Lecture notes: a minibinder against a DUF2726 domain-containing protein

The most distinctive residue of this site is a tyrosine on the target's last long helix, a broad aromatic ring set among isoleucines, with a proline before it and a run of positive charges just after it. Beside that helix lies an exposed strand whose backbone is free to pair with a partner. The target is a DUF2726 domain-containing protein from Ruminococcus, and the chain shown may be only one domain of it.

Target sequence: MNNTYNPLPQYKQMQYINTYGFYPYKERKLLTNNEYRFYYNLVQLADKYNLSVQVKMRLADIIEVDKCKITNQEYMSYFGKIKSKHIDFVLTHKYTMQMIAAIELDDKSHEKQKRIERDAFVNNALTAAGIDFIRSYNFNINSLEPILIYILRKKNIIK

The binder was a minibinder of 65 residues, with two helices followed by a short strand.

Starting binder sequence: MEIKEEAREKLDELMELDEEGKLSAKVLFLFLKAFAKEFGIEYYASNSFSEEDYKEAFKKFKKRR

A model of the two together, with the target as the first chain:
Amino acid sequence: MNNTYNPLPQYKQMQYINTYGFYPYKERKLLTNNEYRFYYNLVQLADKYNLSVQVKMRLADIIEVDKCKITNQEYMSYFGKIKSKHIDFVLTHKYTMQMIAAIELDDKSHEKQKRIERDAFVNNALTAAGIDFIRSYNFNINSLEPILIYILRKKNIIK
Amino acid sequence: MEIKEEAREKLDELMELDEEGKLSAKVLFLFLKAFAKEFGIEYYASNSFSEEDYKEAFKKFKKRR
Repeated sequence: MNNTYNPLPQYKQMQYINTYGFYPYKERKLLTNNEYRFYYNLVQLADKYNLSVQVKMRLADIIEVDKCKITNQEYMSYFGKIKSKHIDFVLTHKYTMQMIAAIELDDKSHEKQKRIERDAFVNNALTAAGIDFIRSYNFNINSLEPILIYILRKKNIIK
Repeated sequence: MEIKEEAREKLDELMELDEEGKLSAKVLFLFLKAFAKEFGIEYYASNSFSEEDYKEAFKKFKKRR
């Protein structure tokens, strides 16, 4: 007679168990390979203009619902629309942390109608909050620089 | 592709004029918005311009008279 009560090896169970409970969590990569290739080039561009690159920022950490314009009931609805969304990259000024622009890297693989509606929401929410937004469908950073220069001039950060 | 090459040449010309101070920020923005799409980029500025502004700026961008 054998027992099948313990399906996992002890060493695997001990990795996730401590005096406070069971914690079955493991590391994941922050960026995919494609996201990292874009990030690497973006950092070099950002350094040229004294900017820093932030990755995987929560949308709710970038914008907030304007409570003066809505009711309490409406607040929960609008907060619900941003609470679980992230932006791939955000440019901030290196020394002041001023928000410069939000950047999404979109590979356009497939997700037709839902992606179109989601993209429109993020576009409109960021621009309404006064945040310039760039959606890139490829990894060509060279086309990004003229747009960045325009944004920096508009914000009076460069001449 | 041919379209992208022509668009890049126009962008380079625009940036030269901007460095010389010969372009308004409005004209530059509207051109960058239209041009960036040719390079697989969409730009959504926080201070939007109307469609009438776009048409006017595009006419001025043709530059030679």

The tyrosine is Y150 of the target. Around it sit P146, I147, I149 and I151, then R153, K154 and K155. The exposed strand runs from F133 to S136, with D132 just before it and Y137 and N138 just after. In the starting model, the binder's L28, F29 and L32 on helix 2 lay against Y150, while L11 and M15 on helix 1 met P146 and I149. The binder's D18 formed a salt bridge with R153. Its strand, I41 to Y44, paired with the target's strand, and Y43 reached both D132 and the greasy helix face. Structures and binding outcomes alike were computed here; nothing was measured in a laboratory.

Each mutant below was compared with the baseline, meaning the best design so far. The baseline changed only when a mutant was predicted to beat it.

The first mutant carried one swap, F35Y, on the binder's helix 2. F35Y appeared beneficial to binding in the model, by a plain margin, and it joined the baseline. F35 had made no steady contact with the target. Y35 packed against the target's S143 and P146. The likely reason is that tyrosine pairs a greasy ring with a polar hydroxyl, which suits a spot where a serine and a proline sit close together.

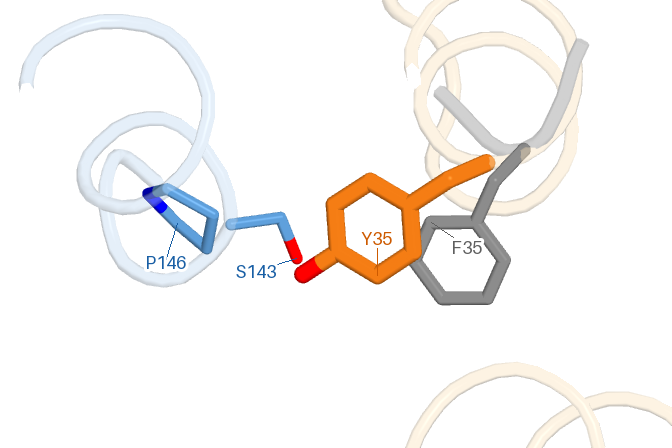
F35Y on the binder, with the old side chain in gray, the new one in orange and the target's S143 and P146 in blue. Throughout, dashed lines are the polar contacts of just the one model drawn; the text counts only contacts that most of the models share.

The next mutant carried two swaps, Y35L on helix 2 and Y44N on the strand. For binding to the target, the pair was predicted to be strongly detrimental, and the baseline stood. Y35 had packed on S143 and P146. Y44 had packed on the target's N123 and F133, hydrogen-bonded to N123 and paired backbone to backbone with F133. The mutant's placement was too uncertain to read new contacts from. Both swaps removed an aromatic ring, which may be the trouble, but this mutant could not say which loss mattered.

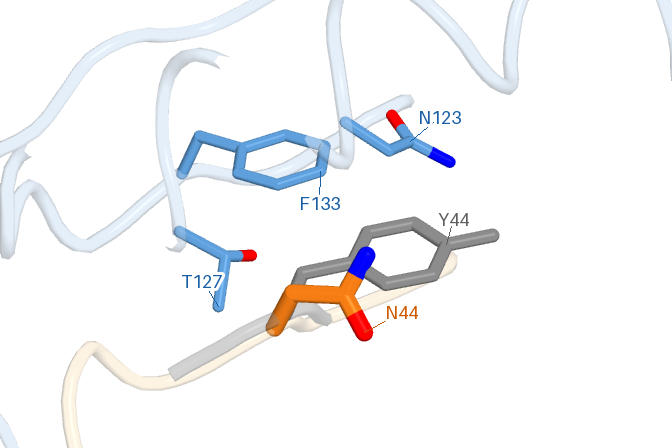
Y44N on the binder, with the target's N123, T127 and F133.

Then came L28A and F39L, both on helix 2. Applied to the baseline, the two swaps together were predicted to disfavor binding, and they were dropped. L28 had rested on Y150. F39 had touched S143, and its backbone had hydrogen-bonded to N138. No dependable set of new contacts emerged. Alanine is much smaller than leucine and would cover less of the Y150 ring, a plausible part of the loss, though F39L could have contributed too.

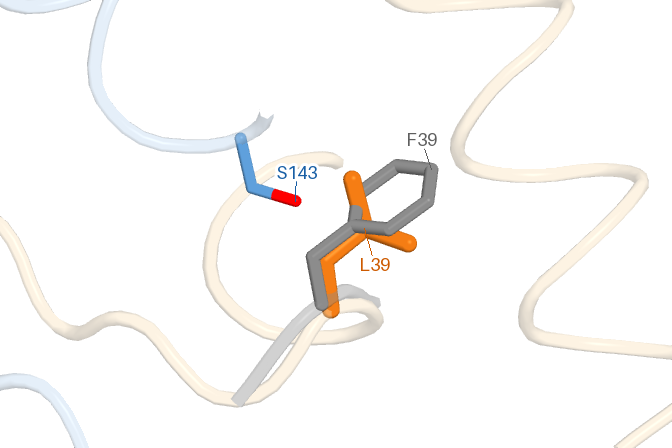
F39L on the binder, with the target's S143.

M15L, on helix 1, was tested alone. M15L appeared inconsequential for binding in the prediction, so the baseline kept its methionine. M15 had packed on I149. L15 packed on P146 instead, and its backbone gained a hydrogen bond to R153, while the binder's I41 picked up a contact with I147. Methionine and leucine are both greasy and similar in size, which probably explains why little changed overall.

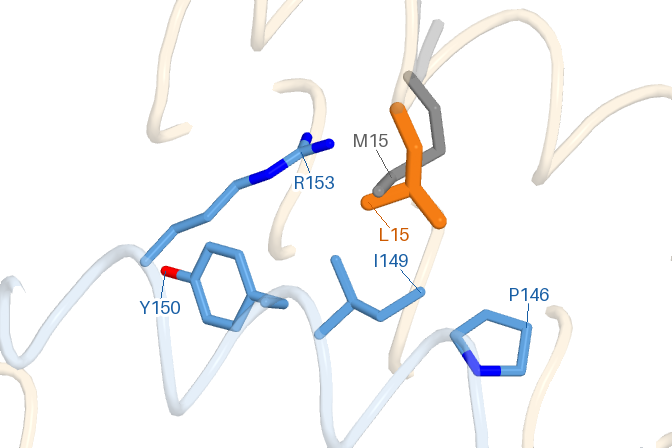
M15L on the binder, with the target's P146, I149, Y150 and R153.

The next mutant combined I41L and Y43D, two swaps on the binder's strand. For binding to the target, the combination was predicted to be detrimental by a large margin, and it was not kept. I41 had packed on S143 and L144. Y43 had hydrogen-bonded to D132 and packed on D132, I147, Y150 and I151. The model gave no trustworthy contacts for the replacements. An aspartate at 43 would put a negative charge near D132 and among greasy side chains, a likely source of harm, although I41L was not tested separately.

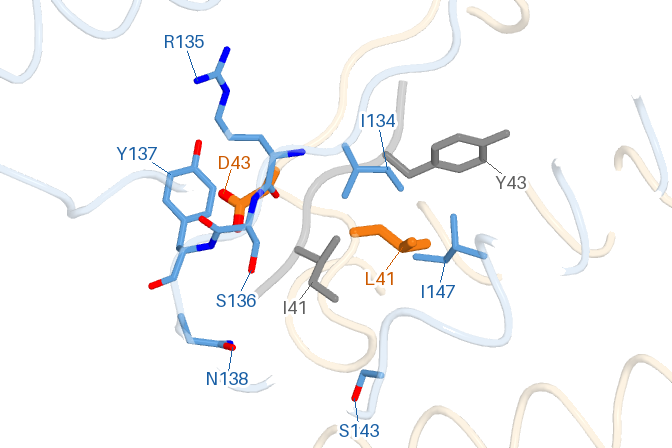
Y43D and I41L laid onto the earlier design's pose, with the target's I134, R135, S136, Y137, N138, S143 and I147.

L28S and S48G followed, one on helix 2 and one in the loop after the strand. Applied to the baseline, this pair was expected to disfavor binding, and the baseline was unchanged. L28 had again been resting on Y150, whereas S48 had no steady contact with the target. The new interface could not be read reliably. Serine is small and polar, a poor substitute for leucine against an aromatic ring, so L28S is the likelier cause, but the pairing leaves that unproven.

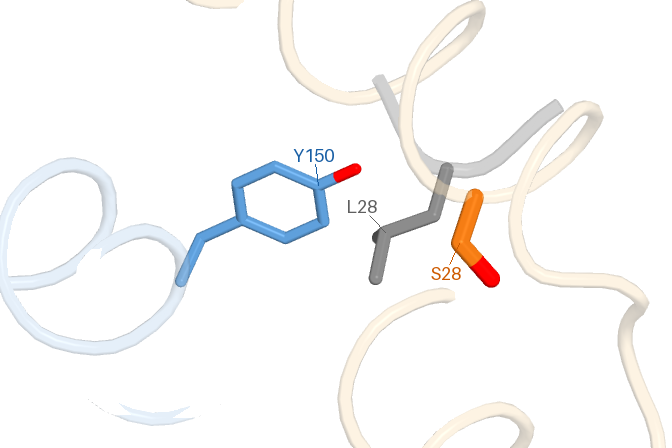
L28S on the binder, with the target's Y150.

The next two swaps were A25V, on helix 2, and E42Y, on the strand. Together they appeared strongly detrimental to binding in the model and were discarded. A25 had only grazed Y150. E42 had done more, pairing backbone to backbone with R135 while also hydrogen-bonding to Y137 and packing on it. The mutant's contacts were left unresolved. E42Y removed a negative charge beside the positively charged R135, which may have hurt, but the contacts cannot divide the blame between the two swaps.

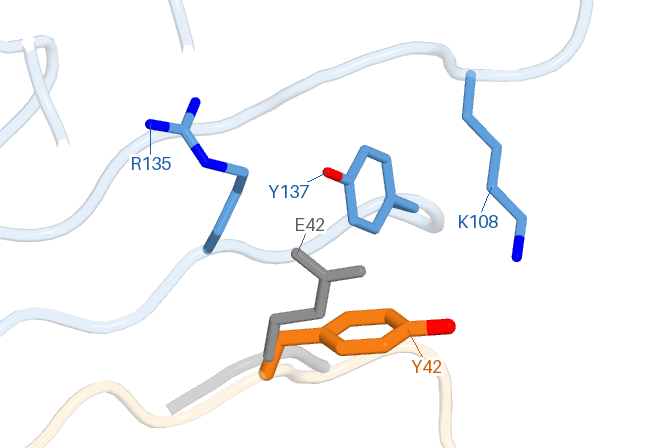
E42Y on the binder, with the target's K108, R135 and Y137.

G40F and N47Q came next, in the loops on either side of the strand. For binding to the target, they were predicted to be detrimental, and severely so; neither was carried forward. G40 had paired with Y137 through backbone atoms on both sides. N47 had made only a marginal contact with K154. No firm placement was available for the new side chains. Glycine has no side chain and phenylalanine has a large one, so crowding at position 40 is a reasonable suspicion, though not an isolated result.

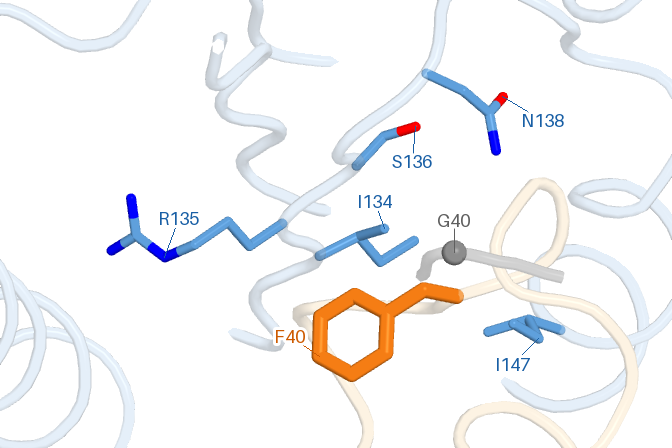
G40F laid onto the earlier design's pose, with the target's I134, R135, S136, N138 and I147.

The following mutant held F39H, at the end of helix 2, and Y43F, on the strand. Applied to the baseline, the two swaps were predicted to be binding-neutral, and the baseline stayed put. H39 kept what F39 had, a backbone hydrogen bond to N138 and packing on S143. F43 lost the hydrogen bond and the packing at D132 but still covered I147, Y150 and I151. I41 also gained a contact with I147. The aromatic ring at 43 may matter more than its hydroxyl, although an effect of one swap could have masked the other.

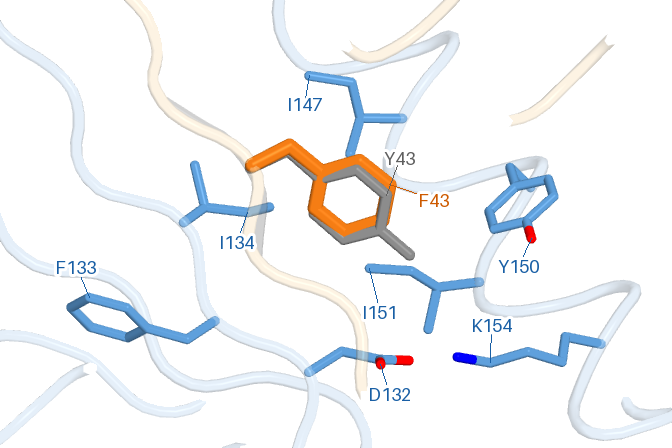
Y43F on the binder, with the target's D132, F133, I134, I147, Y150, I151 and K154.

F39N was then tested by itself. F39N appeared beneficial to binding in the prediction, a plain gain, and it entered the baseline beside F35Y. N39 kept the backbone hydrogen bond to N138 and the packing on S143, and added a hydrogen bond to S143. Elsewhere, the backbone of M15 bonded to R153, and A36 and I41 both reached I147. A polar side chain probably suits the polar S143 better than a phenylalanine ring does.

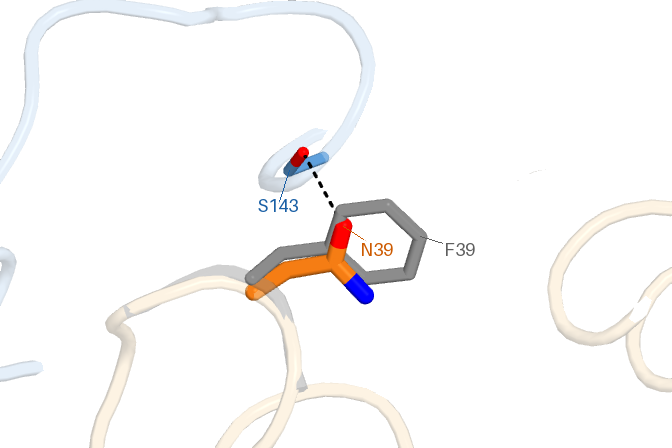
F39N on the binder, with the target's S143.

The next mutant paired E19K, on helix 1, with L32V, on helix 2. For binding to the target, the pair was predicted to be beneficial, and both swaps were carried forward. E19 had formed a salt bridge with R153; K19 packed on R153 without one. L32 had packed on P146, I147 and Y150, and V32 kept the last two. M15 now touched Y150. Y35 gained I147 and a hydrogen bond from its side chain to the backbone of S143, while I41 lost L144. Giving up a salt bridge by placing lysine near arginine should not help in itself, so the smaller V32 may have let its neighbors settle better, but the two swaps were never separated.

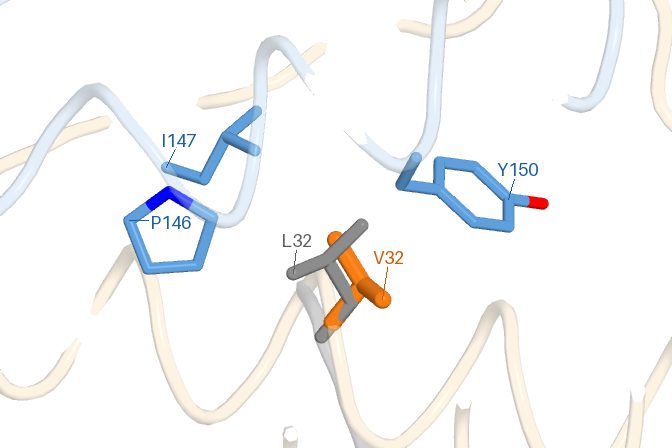
L32V on the binder, with the target's P146, I147 and Y150.

S46R and N47D were tested together in the loop after the strand. They appeared inconsequential for binding in the model, and the baseline kept S46 and N47. S46 had packed on T127, G130 and I131 and hydrogen-bonded to D132, through its backbone as well. R46 packed on G130 and used its side chain to bond the backbone of A128. N47's faint contact with K154 disappeared with D47. One plausible reading is that the new arginine contacts made up for the lost serine ones.

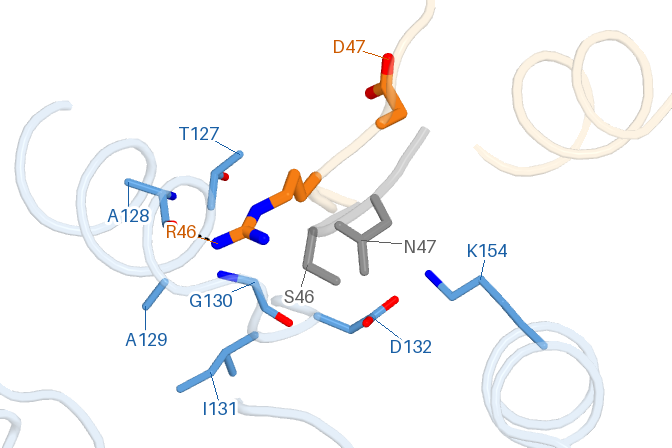
S46R and N47D on the binder, with the target's T127, A128, A129, G130, I131, D132 and K154.

Next came I3F, near the start of the binder, and Y43K, on the strand. For binding to the target, the pair was predicted to be strongly detrimental, and it was rejected. I3 had made no steady contact. Y43 had packed on D132, I147, Y150 and I151, with hydrogen bonds to D132 and K154. The mutant's own contacts stayed undefined. Lysine could in principle attract D132, but it has no ring to lay against the greasy helix face, and it would sit near the like-charged K154. That makes Y43K the likelier culprit, without proving it.

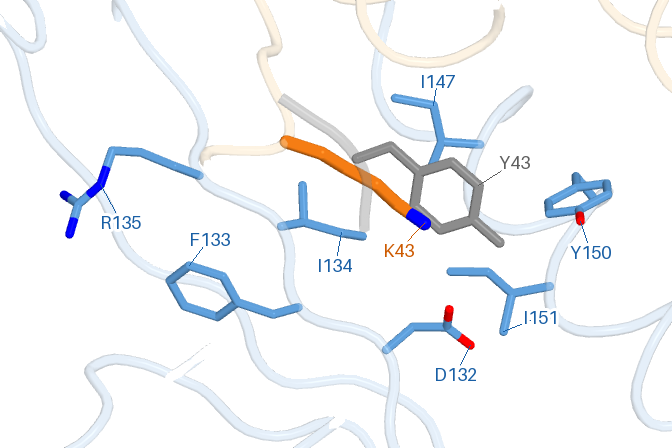
Y43K on the binder, with the target's D132, F133, I134, R135, I147, Y150 and I151.

M15L was then tested again, alone, on the newer baseline. Applied there, it was once more predicted to be binding-neutral, and M15 stayed. M15 had packed on I149 and Y150, with a backbone hydrogen bond to R153. L15 kept Y150 and the backbone bond but lost I149. As before, one greasy side chain replaced another of similar size, and the small change in contacts fits the small effect.

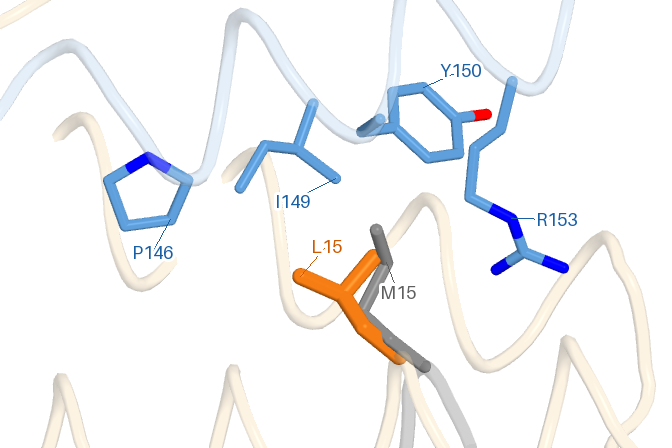
M15L on the newer baseline, with the target's P146, I149, Y150 and R153.

The same M15L was next combined with A7L, also on helix 1. Together the swaps appeared beneficial to binding in the prediction, and both were kept. Neither A7 nor L7 made a steady contact with the target. L15 now packed on P146, I149 and Y150 and kept its backbone bond to R153, and Y35 again packed on S143. Since M15L alone had been neutral on this very baseline, the gain depended on A7L being present. Leucine at 7 may have steadied the binder itself, but the contacts do not show how.

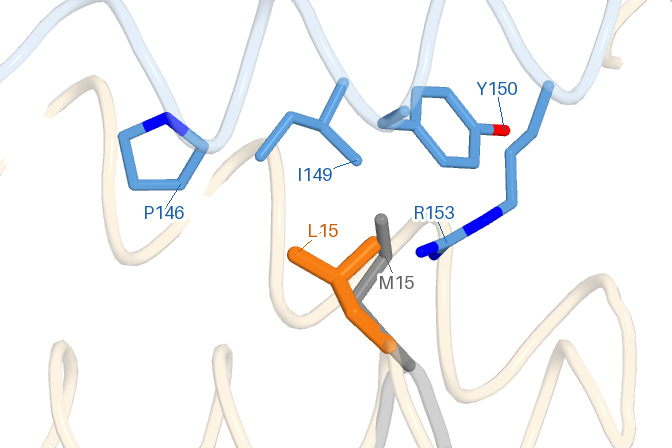
M15L in the mutant that also carried A7L, with the target's P146, I149, Y150 and R153.

E42K and Y44E, both on the strand, came next. For binding to the target, the two were predicted to be neutral, and neither was adopted. K42 kept the backbone pairing with R135 but lost the hydrogen bond and packing at Y137. E44 kept the backbone pairing with F133 and its contact with N123, but lost the hydrogen bond to N123 and the packing on F133. D18 gained a contact with R153. The surviving backbone pairing probably cushioned the loss of side-chain contacts.

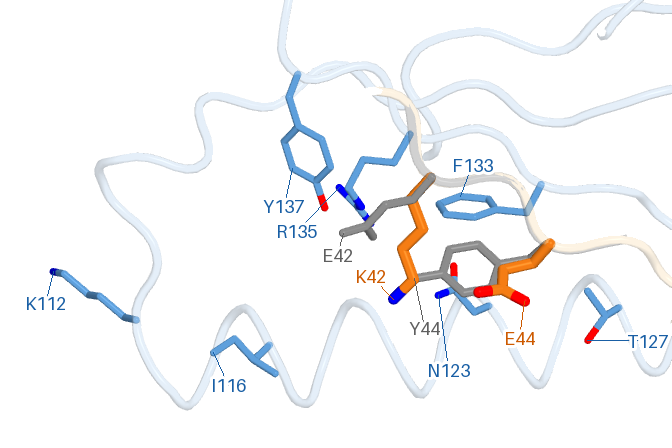
E42K and Y44E on the binder, with the target's K112, I116, N123, T127, F133, R135 and Y137.

The next mutant combined D12F, on helix 1, with K26P, on helix 2. Applied to the baseline, the pair was predicted to favor binding, and both swaps were retained. D12 had only brushed P146, while F12 packed on E145, P146 and I149. Position 26 had no steady contact before or after. Salt bridges also appeared from R8 to E145 and from E16 to R153, along with a hydrogen bond from N47 to K154, while A36 lost I147. A large greasy ring in place of a charge suits P146 and I149, so D12F probably helped, though K26P was never tested apart from it.

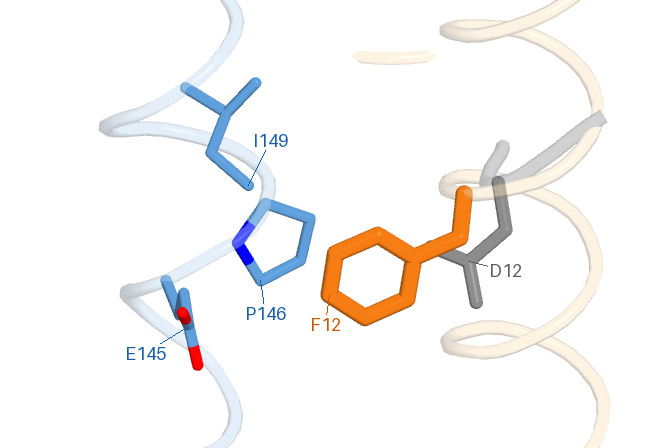
D12F on the binder, with the target's E145, P146 and I149.

Y35L then returned, this time alone. Y35L appeared strongly detrimental to binding in the model, and Y35 was kept. Y35 had packed on S143, P146 and I147, and its side chain had hydrogen-bonded to the backbone of S143. L35 made no steady contact at all. E16 also lost its salt bridge with R153 and I41 lost S136, while A36 regained I147. Leucine has neither a ring nor a hydroxyl, which likely explains the damage. The result also shows that Y35L could have accounted for the earlier loss seen with Y44N.

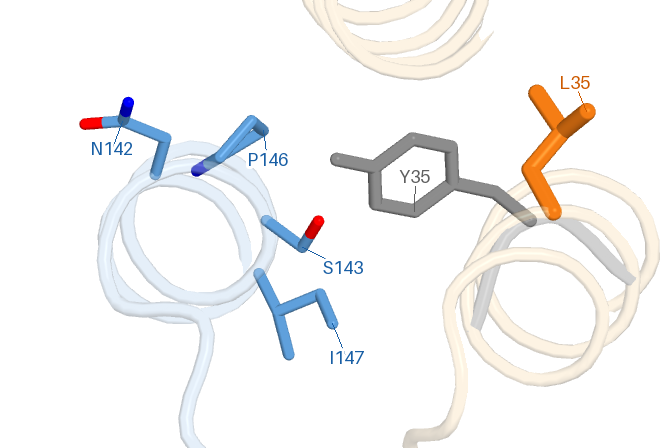
Y35L on the binder, with the target's N142, S143, P146 and I147.

The last mutant held a single swap, Y44T, on the strand. For binding to the target, Y44T was predicted to be neutral, and the baseline kept Y44. T44 retained the hydrogen bond to N123, the packing on N123 and the backbone pairing with F133. It gained T127 and lost the packing on F133, and I41 lost S136. Threonine also carries a hydroxyl, so it could plausibly keep the polar contact without the ring.

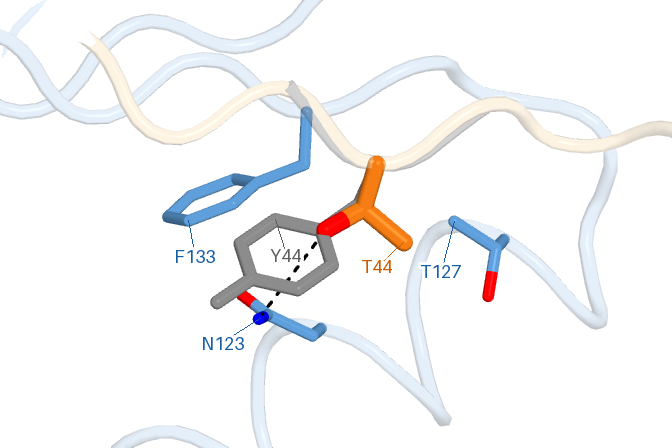
Y44T on the binder, with the target's N123, T127 and F133.

The best design overall was therefore the one reached with D12F and K26P. It carried F35Y, F39N, E19K, L32V, A7L, M15L, D12F and K26P, and was predicted to bind far better than the starting design.

Final binder sequence: MEIKEELREKLFELLELDKEGKLSAPVLFLFVKAYAKENGIEYYASNSFSEEDYKEAFKKFKKRR

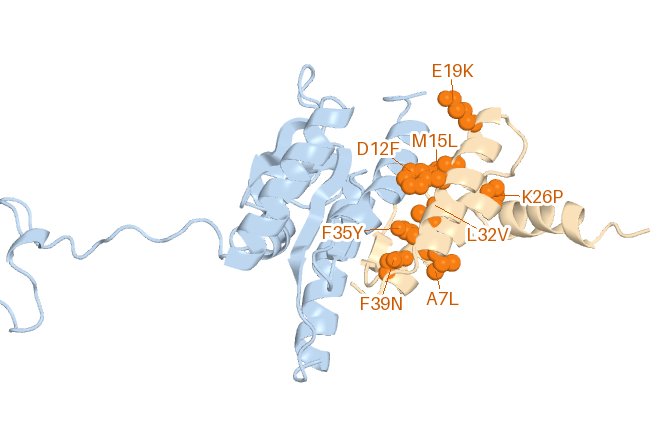
The whole final complex, with the target in pale blue, the binder in pale orange and the side chains that differ from the start as orange spheres.

What, then, does this target want from a binder? The predictions favored greasy side chains against the helix that carries P146, I149 and Y150. In the final model L11, F12 and L15 supplied them from helix 1, and L28, F29 and V32 from helix 2. Both mutants that shrank L28 lost ground, though each carried a second swap. Leucine and methionine at 15 were interchangeable when tested alone.

Position 35 gave the clearest lesson. Tyrosine was predicted to beat phenylalanine, and leucine was far worse, so the predictions favored a ring with a hydroxyl beside S143. At 39, asparagine improved on phenylalanine, which points to a polar side chain there. Position 43 seemed to need an aromatic ring: phenylalanine was tolerated, while aspartate and lysine each appeared in a mutant that failed badly, always with a partner swap.

Along the strand, the predictions favored keeping the backbone pairing with F133, R135 and Y137. The side chain at 44 looked flexible, since threonine was neutral alone and glutamate was neutral beside E42K. Glycine at 40 is best left in place, though its replacement was tested only with N47Q. Near R153, acidic residues such as E16 can form salt bridges, yet the mutant with K19 still gained, so no single charge there looked essential.

The things to avoid, as far as these predictions go, are a charge in place of the ring at 43, a small side chain opposite Y150, and the loss of the aromatic ring at 35.